User: The target is a putative pterin-4-alpha-carbinolamine dehydratase from Vulcanisaeta, and the binder is a 78-residue miniprotein.
Target sequence: MPLTREEVIKSLPQGWRLEGNYIVRELEFKEFMDCINFINELAQIAEAEEHHPDMIITWKHLTLRLTTHDEGGITQLDIEMARKINELISRWQGKIQSQK
Starting binder sequence: SEPRLVPVLDADEERGLYVVRFYAEHDGELEHLARFRVRKVRGKVYPPELVIKGDTPYAGFIPEILRYVPAFLERLAQ

A model of the two together, with the target as the first chain:
Amino acid sequence: MPLTREEVIKSLPQGWRLEGNYIVRELEFKEFMDCINFINELAQIAEAEEHHPDMIITWKHLTLRLTTHDEGGITQLDIEMARKINELISRWQGKIQSQK
Amino acid sequence: SEPRLVPVLDADEERGLYVVRFYAEHDGELEHLARFRVRKVRGKVYPPELVIKGDTPYAGFIPEILRYVPAFLERLAQ
């Protein structure tokens, strides 16, 4: 069941923002291959959780977008995945310029 | 049958525009998974874009897509 806008805002993990029916995180990597390697590791986590973000890579910039398509909005699954992504980010800080 | 990853290259060499769309093929059906786009103009390769769809039962192909992209860029830079 989708969360209300207010519930999303209250639960939104650090560094994520609400954009329409998505929660969004943007990262800037030091190198293109750091970005590729990061999303390869993210994909393993997302596969284990059976919940994948949309990923938009422009050079060294990564945009991650989460929603639950089957529910037509943002659910607790999206919030939990964003938290796991934040844990991954913390292990990658040496490769991330960290903006936005 | 087992699903397959199908890359489809659309090259406009006059404009130096290369687009690779990645599909999962399963039982005769295609599902779009990702799009890779890059320009090469007068020998210079410009920053690429890669968009990967999260809403798919075929996300297991993501590692293979991620191997294809750097290999393509290496060949294009030659």
């Amino acid at each position: 069941m989708p969360l209300t806008r207010e519930e999303v805002i209250k639960s939104l993990p650090q560094g994520w923002r609400l954009e329409g029916n998505y929660i969004v995180r943007e990262l800037e990597f030091k190198e293109f291959m750091d970005c590729i390697n990061f999303i390869n590791e993210l994909a393993q986590i997302a596969e284990a959780e059976e919940h994948h973000p949309d990923m938009i890579i422009t050079w060294k910039h990564l945009t991650l977008r989460l929603t639950t398509h089957d529910e037509g909005g943002i659910t607790q699954l999206d919030i939990e995945m964003a938290r796991k992504i934040n844990e991954l980010i913390s292990r990658w800080q040496g490769k991330i310029q960290s903006q936005k | 049958s087992e699903p397959r990853l199908v890359p489809v290259l659309d090259a406009d060499e006059e404009r130096g525009l290369y687009v690779v769309r990645f599909y999962a093929e399963h039982d005769g059906e295609l599902e779009h998974l990702a799009r890779f786009r890059v320009r090469k103009v007068r020998g210079k390769v410009y920053p690429p874009e890669l968009v990967i769809k999260g809403d798919t039962p075929y996300a297991g192909f993501i590692p293979e897509i991620l191997r294809y992209v750097p290999a393509f860029l290496e060949r294009l830079a030659q």
Every structure and every change in binding discussed here is computed with a structure prediction model, not measured in a lab. The starting design is the first current lead. What happens with P47K/L50N?

Advisor: Pro47 is a binder loop residue lying against the target's Trp59. Leu50, on strand 4, covers the target's Ile57 and pairs with it backbone to backbone. The double mutant ranks far worse, so the starting design remains the current lead. The model no longer places Lys47 or Asn50 with confidence. Both swaps put polar groups where greasy ones sat, which probably hurts, though the round can't say which matters more.

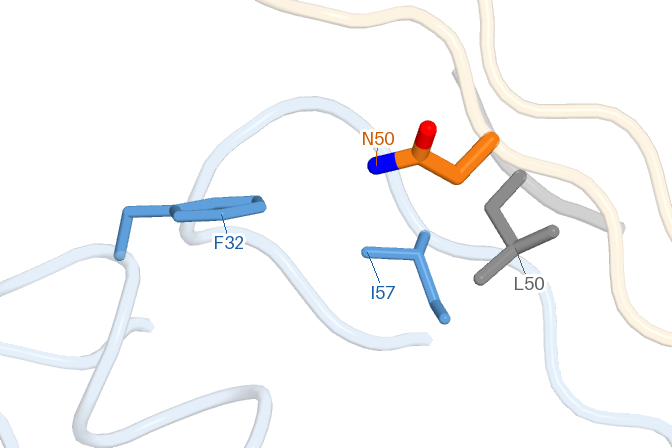
L50N on the binder, with the old side chain in gray, the new one in orange and the target's Phe32 and Ile57 in blue. Only one of the repeated predictions is pictured each time, with dashes for its possible hydrogen bonds; a bond that most other predictions lack is treated as absent in the text.

User: Next, L66A/P70L, both on helix 1 of the binder. What do those residues do?

Advisor: Leu66 nestles among the target's Ile36, Ile39 and Asn40, while Pro70 touches Met33. Against the current lead, this pair underperforms in silico by a wide margin and is dropped. Leu70 actually gains neighbors, reaching Phe32, Met33 and Ile36, but Ala66 only grazes Ile36 and Asn40, and the binder's Ile62 loses Met55. The shortened side chain at 66 may leave a gap, but the two mutations aren't separated.

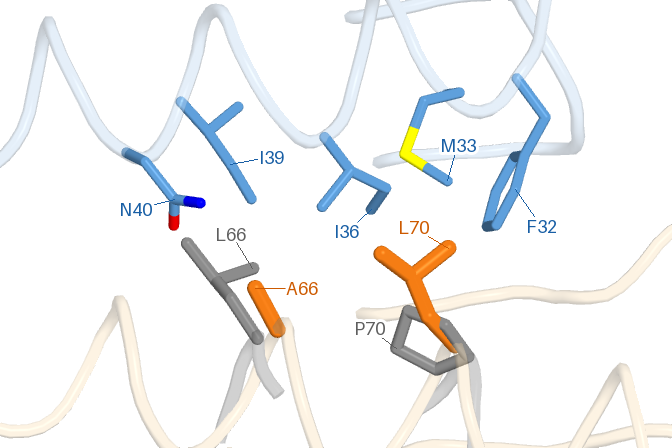
L66A and P70L on the binder's helix, near the target's Phe32, Met33, Ile36, Ile39 and Asn40.

User: Now a single mutation, I52W. What is at stake there?

Advisor: Ile52 sits on strand 4, where it rests on the target's Met55 and shares a backbone-to-backbone hydrogen bond with it. I52W is expected to hurt badly, and the starting design stays in front. Trp52 has no reliably modelled position. Its much larger side chain may simply be too big for the space Ile52 fills.

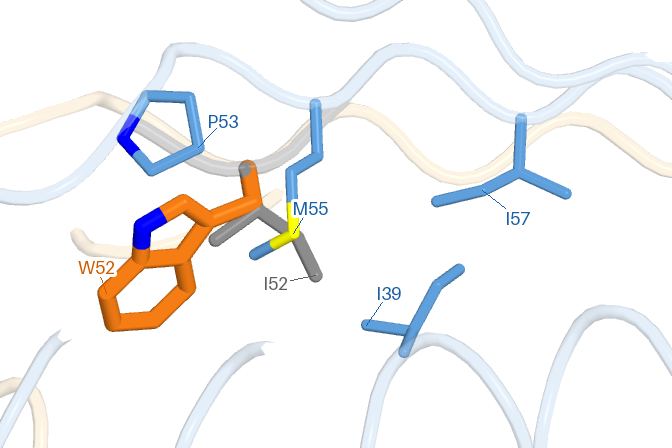
I52W on strand 4 of the binder, with the target's Ile39, Pro53, Met55 and Ile57.

User: What about P48K/L66W?

Advisor: Pro48, in the loop before strand 4, contacts Phe32 and Trp59 of the target, and its backbone bonds with that of Trp59. Leu66 is the helix residue set among Ile36, Ile39 and Asn40. The combination ranks far worse than the current lead, which is kept. Neither new side chain is placed with confidence. A charged lysine beside two aromatic residues and a bulky tryptophan on the helix are both plausible culprits, and this round can't tell them apart.

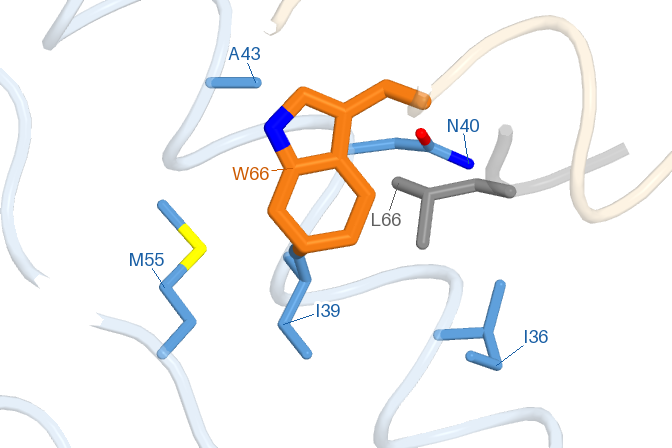
L66W on the binder's helix, with the target's Ile36, Ile39, Asn40, Ala43 and Met55.

User: Back to strand 4 with I52T. Does a smaller residue suit the spot?

Advisor: The residue being replaced is again Ile52, with its side-chain and backbone contacts to the target's Met55. I52T underperforms in silico, and heavily, so isoleucine stays. Thr52 can't be placed confidently either. Threonine is smaller and more polar, so it probably offers Met55 less greasy surface.

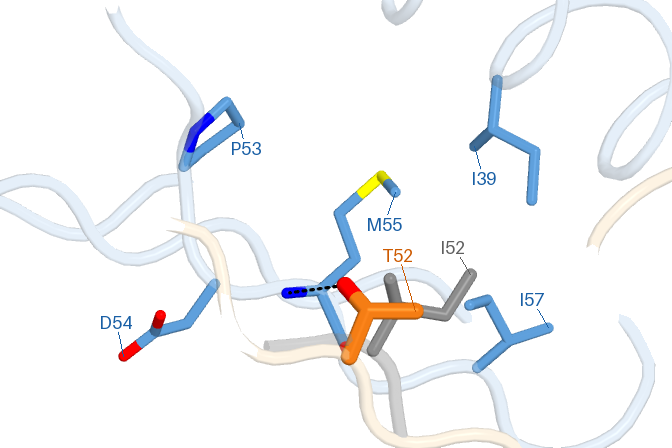
I52T on strand 4 of the binder, with the target's Ile39, Pro53, Asp54, Met55 and Ile57.

User: And G54Q/L66H?

Advisor: Gly54 is a binder loop residue whose backbone hydrogen-bonds to the target's Asp54. Leu66 provides the greasy helix contact with Ile36, Ile39 and Asn40. Together the mutations are expected to hurt a great deal, and the current lead is unchanged. The model is unsure where both Gln54 and His66 go. One adds a side chain where there was none and the other brings polarity to a mostly greasy patch, so either could be responsible.

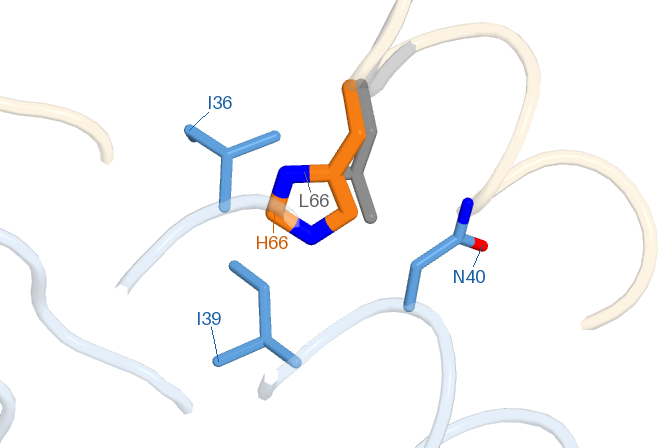
L66H laid onto the earlier design's pose, with the target's Ile36, Ile39 and Asn40.

User: G54N changes the glycine alone. How does it do?

Advisor: What is at risk is the same backbone hydrogen bond from Gly54 to the target's Asp54. G54N ranks far worse than the current lead and isn't carried forward. Asn54 has no dependable position in the model. With nothing else altered, the loss belongs to this position, and a likely reason is that the loop has little room for a side chain.

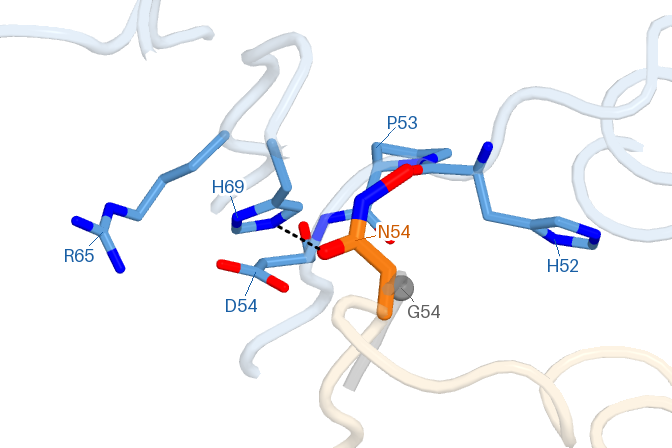
G54N in the binder's loop, with the target's His52, Pro53, Asp54, Arg65 and His69.

User: Then D55Q/L66W.

Advisor: Asp55, next to that glycine, lies against the target's His69 but sits near Asp70, which carries the same negative charge. Leu66 has its usual partners, Ile36, Ile39 and Asn40. In silico the pair falls far short of the current lead, which holds. Yet the new contacts look rich: the side chain of Gln55 hydrogen-bonds to the backbone of Thr67 and His69, and Trp66 adds Ile57 to Leu66's partners. Meanwhile Ile52 and Ile62 both lose Met55, and Ile62 also loses Ala43. Perhaps the large tryptophan disturbs its neighbors, but D55Q isn't ruled out.

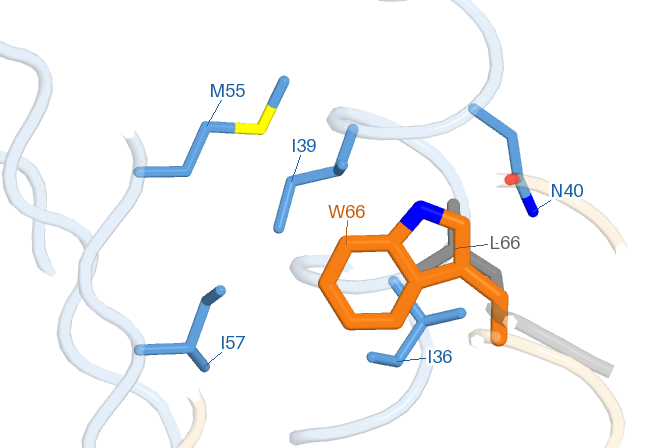
L66W on the binder's helix, with the target's Ile36, Ile39, Asn40, Met55 and Ile57.

User: What does P47I/L66S do?

Advisor: Pro47 contributes its contact with the target's Trp59, and Leu66 its contacts with Ile36, Ile39 and Asn40. The double mutant ranks about level with the current lead, so nothing is carried forward. Ile47 keeps hold of Trp59, while Ser66 trades its greasy contacts for a hydrogen bond to Asn40. That bond may make up for the lost contacts, or Ile47 may be helping; the round leaves both open.

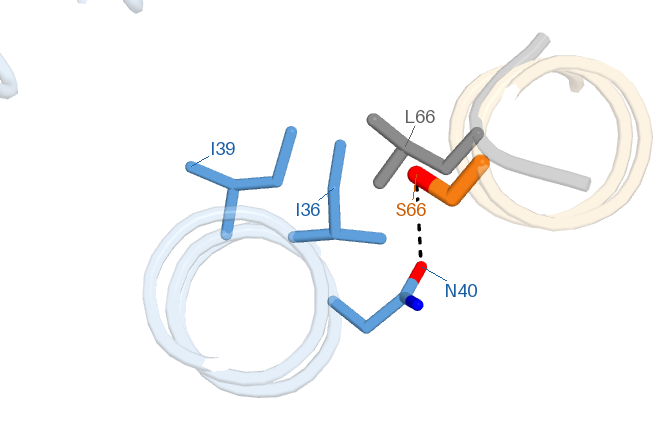
L66S on the binder's helix, with the target's Ile36, Ile39 and Asn40.

User: Try I62D/L73Y, also on the helix.

Advisor: Ile62 fits against the target's Ala43 and Met55, and Leu73, near the end of the chain, covers Phe32. The pair ranks worse than the current lead and is set aside. Tyr73 holds Phe32 and adds Trp59, and Asp55 now hydrogen-bonds to His69. Asp62, however, makes only marginal contact with Ala43, His52 and Met55. A charged side chain suits greasy neighbors poorly, which probably outweighs the gains.

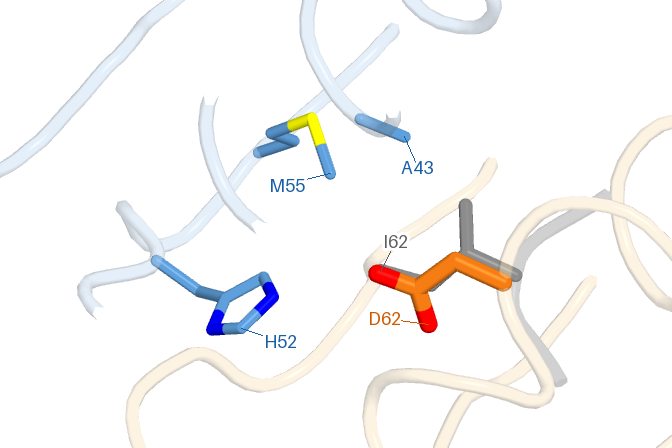
I62D on the binder's helix, with the target's Ala43, His52 and Met55.

User: How about V51F/V69H?

Advisor: Val51, on strand 4, rests on the target's Ile56, while Val69 on the helix only just reaches Phe32. This combination is expected to hurt severely, and the starting design still leads. The new side chains do find partners: Phe51 meets Asp54 and Ile56, and His69 meets Phe32. But Pro47 and Pro48 both lose Trp59. That may be part of the cost, though the contacts don't settle it or show which mutation is to blame.

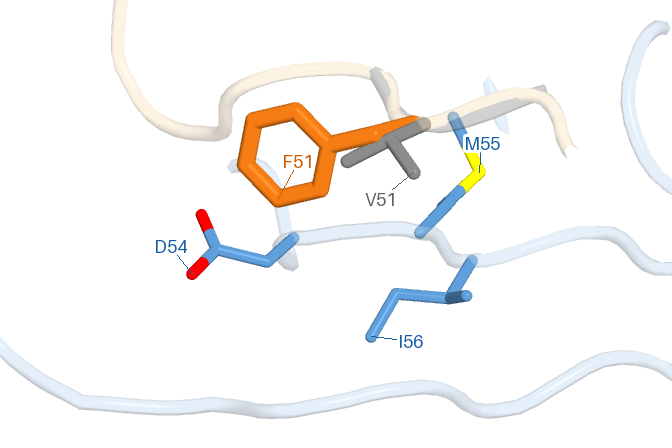
V51F on strand 4 of the binder, with the target's Asp54, Met55 and Ile56.

User: And V51K/P70A?

Advisor: Val51 brings its contact with the target's Ile56, and Pro70 its contact with Met33. The double mutant underperforms the current lead in silico by a long way, so both residues revert. Lys51 still lies along Ile56, but Ala70 hardly meets Met33, and Ile62 loses Met55. The small alanine probably covers too little, and the lysine's charge may add to the harm.

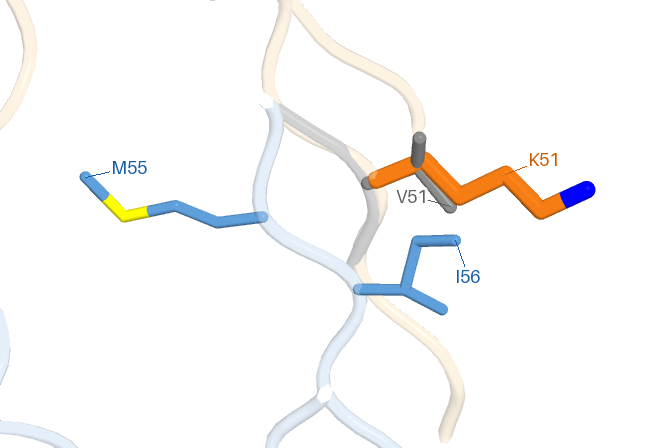
V51K on strand 4 of the binder, with the target's Met55 and Ile56.

User: I62S tests the helix position by itself. What follows?

Advisor: Ile62 is the residue set against the target's Ala43 and Met55. I62S ranks far worse, and the current lead stands. Ser62 has no lasting contact with the target. Since this is the only mutation, the drop can be assigned to it, most likely because serine is too small and polar to replace isoleucine here.

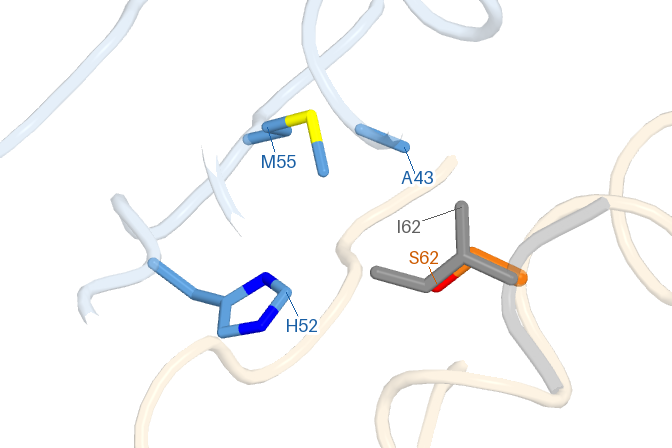
I62S on the binder's helix, with the target's Ala43, His52 and Met55.

User: What about E49F, at the start of strand 4?

Advisor: Glu49 makes only faint contact with the target's Ile57 and Thr58. E49F comes out roughly even with the current lead, so glutamate is kept. Phe49 now covers Ile56, but Ile52 loses its side-chain contact with Met55. The gain and the loss may cancel.

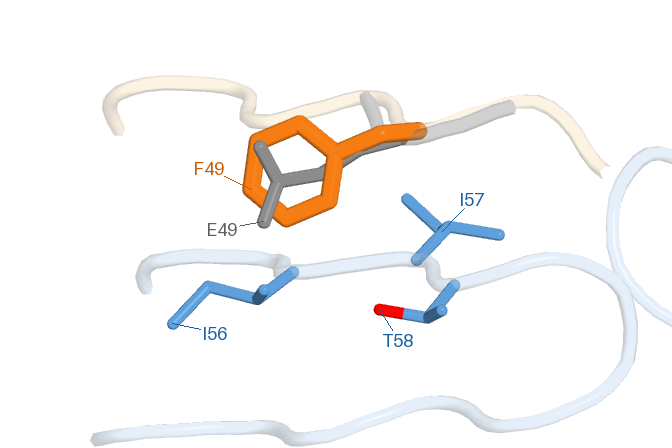
E49F on strand 4 of the binder, with the target's Ile56, Ile57 and Thr58.

User: Now P70V alone.

Advisor: Pro70 touches the target's Met33 from the helix. P70V outperforms the current lead in silico and becomes the new one. Val70 keeps Met33 and adds Ile36, although Ile62 loses Met55. The likely benefit is a greasy side chain that covers more of this greasy patch.

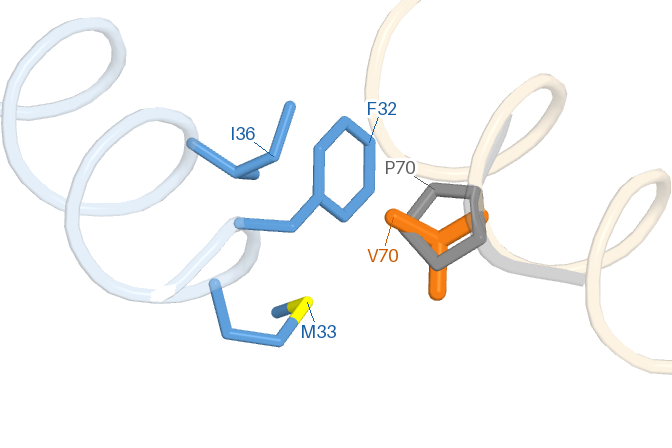
P70V on the binder's helix, with the target's Phe32, Met33 and Ile36.

User: With Val70 in place, what does L50I/V51I do?

Advisor: Leu50 covers the target's Ile57 and pairs with its backbone, and its neighbor Val51 rests on Ile56. The double mutant ranks better than the Val70 design and takes over as the current lead. Ile50 keeps both links to Ile57 and adds Phe32, while Ile51 stays on Ile56. Leu66 loses Asn40. The extra greasy contact probably helps, but the two mutations aren't tested apart.

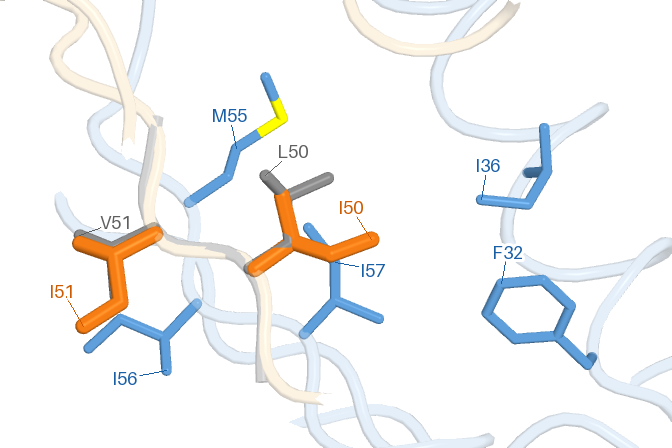
L50I and V51I on strand 4 of the binder, with the target's Phe32, Ile36, Met55, Ile56 and Ile57.

User: Which design is the best overall?

Advisor: It is this last one, carrying L50I, V51I and P70V. It ranks far better than the starting design, and its interface is modelled with confidence.
Final binder sequence: SEPRLVPVLDADEERGLYVVRFYAEHDGELEHLARFRVRKVRGKVYPPEIIIKGDTPYAGFIPEILRYVVAFLERLAQ

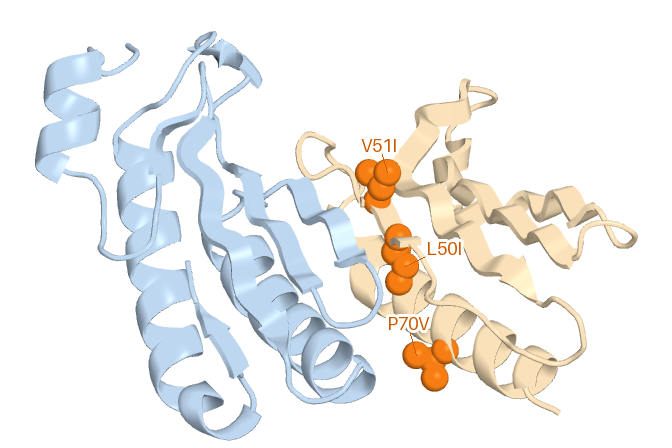
The whole final complex, with the target in pale blue, the binder in pale orange and the changed side chains as orange spheres.

User: So what does this target want from a binder?

Advisor: The predictions favor a greasy strand laid along the target's Met55, Ile56 and Ile57, beside a helix that covers Phe32, Met33, Ile36, Ile39 and Ala43.

On the strand, keep isoleucine at 52, since both larger and smaller, more polar replacements fail there alone. Isoleucines at 50 and 51 do well as a pair. Position 49 looks tolerant.

On the helix, 62 needs a greasy side chain: serine alone is costly, and aspartate does poorly in company. Valine is the best choice seen at 70. Leucine suits 66, but serine there comes out even alongside P47I, so that site may accept a polar partner for Asn40. Tryptophan at 66 appears only in losing pairs.

In the loops, leave Gly54 alone. Greasy residues at 47 and 48 suit Trp59, and lysine at either is best avoided, though each was tried only alongside another mutation.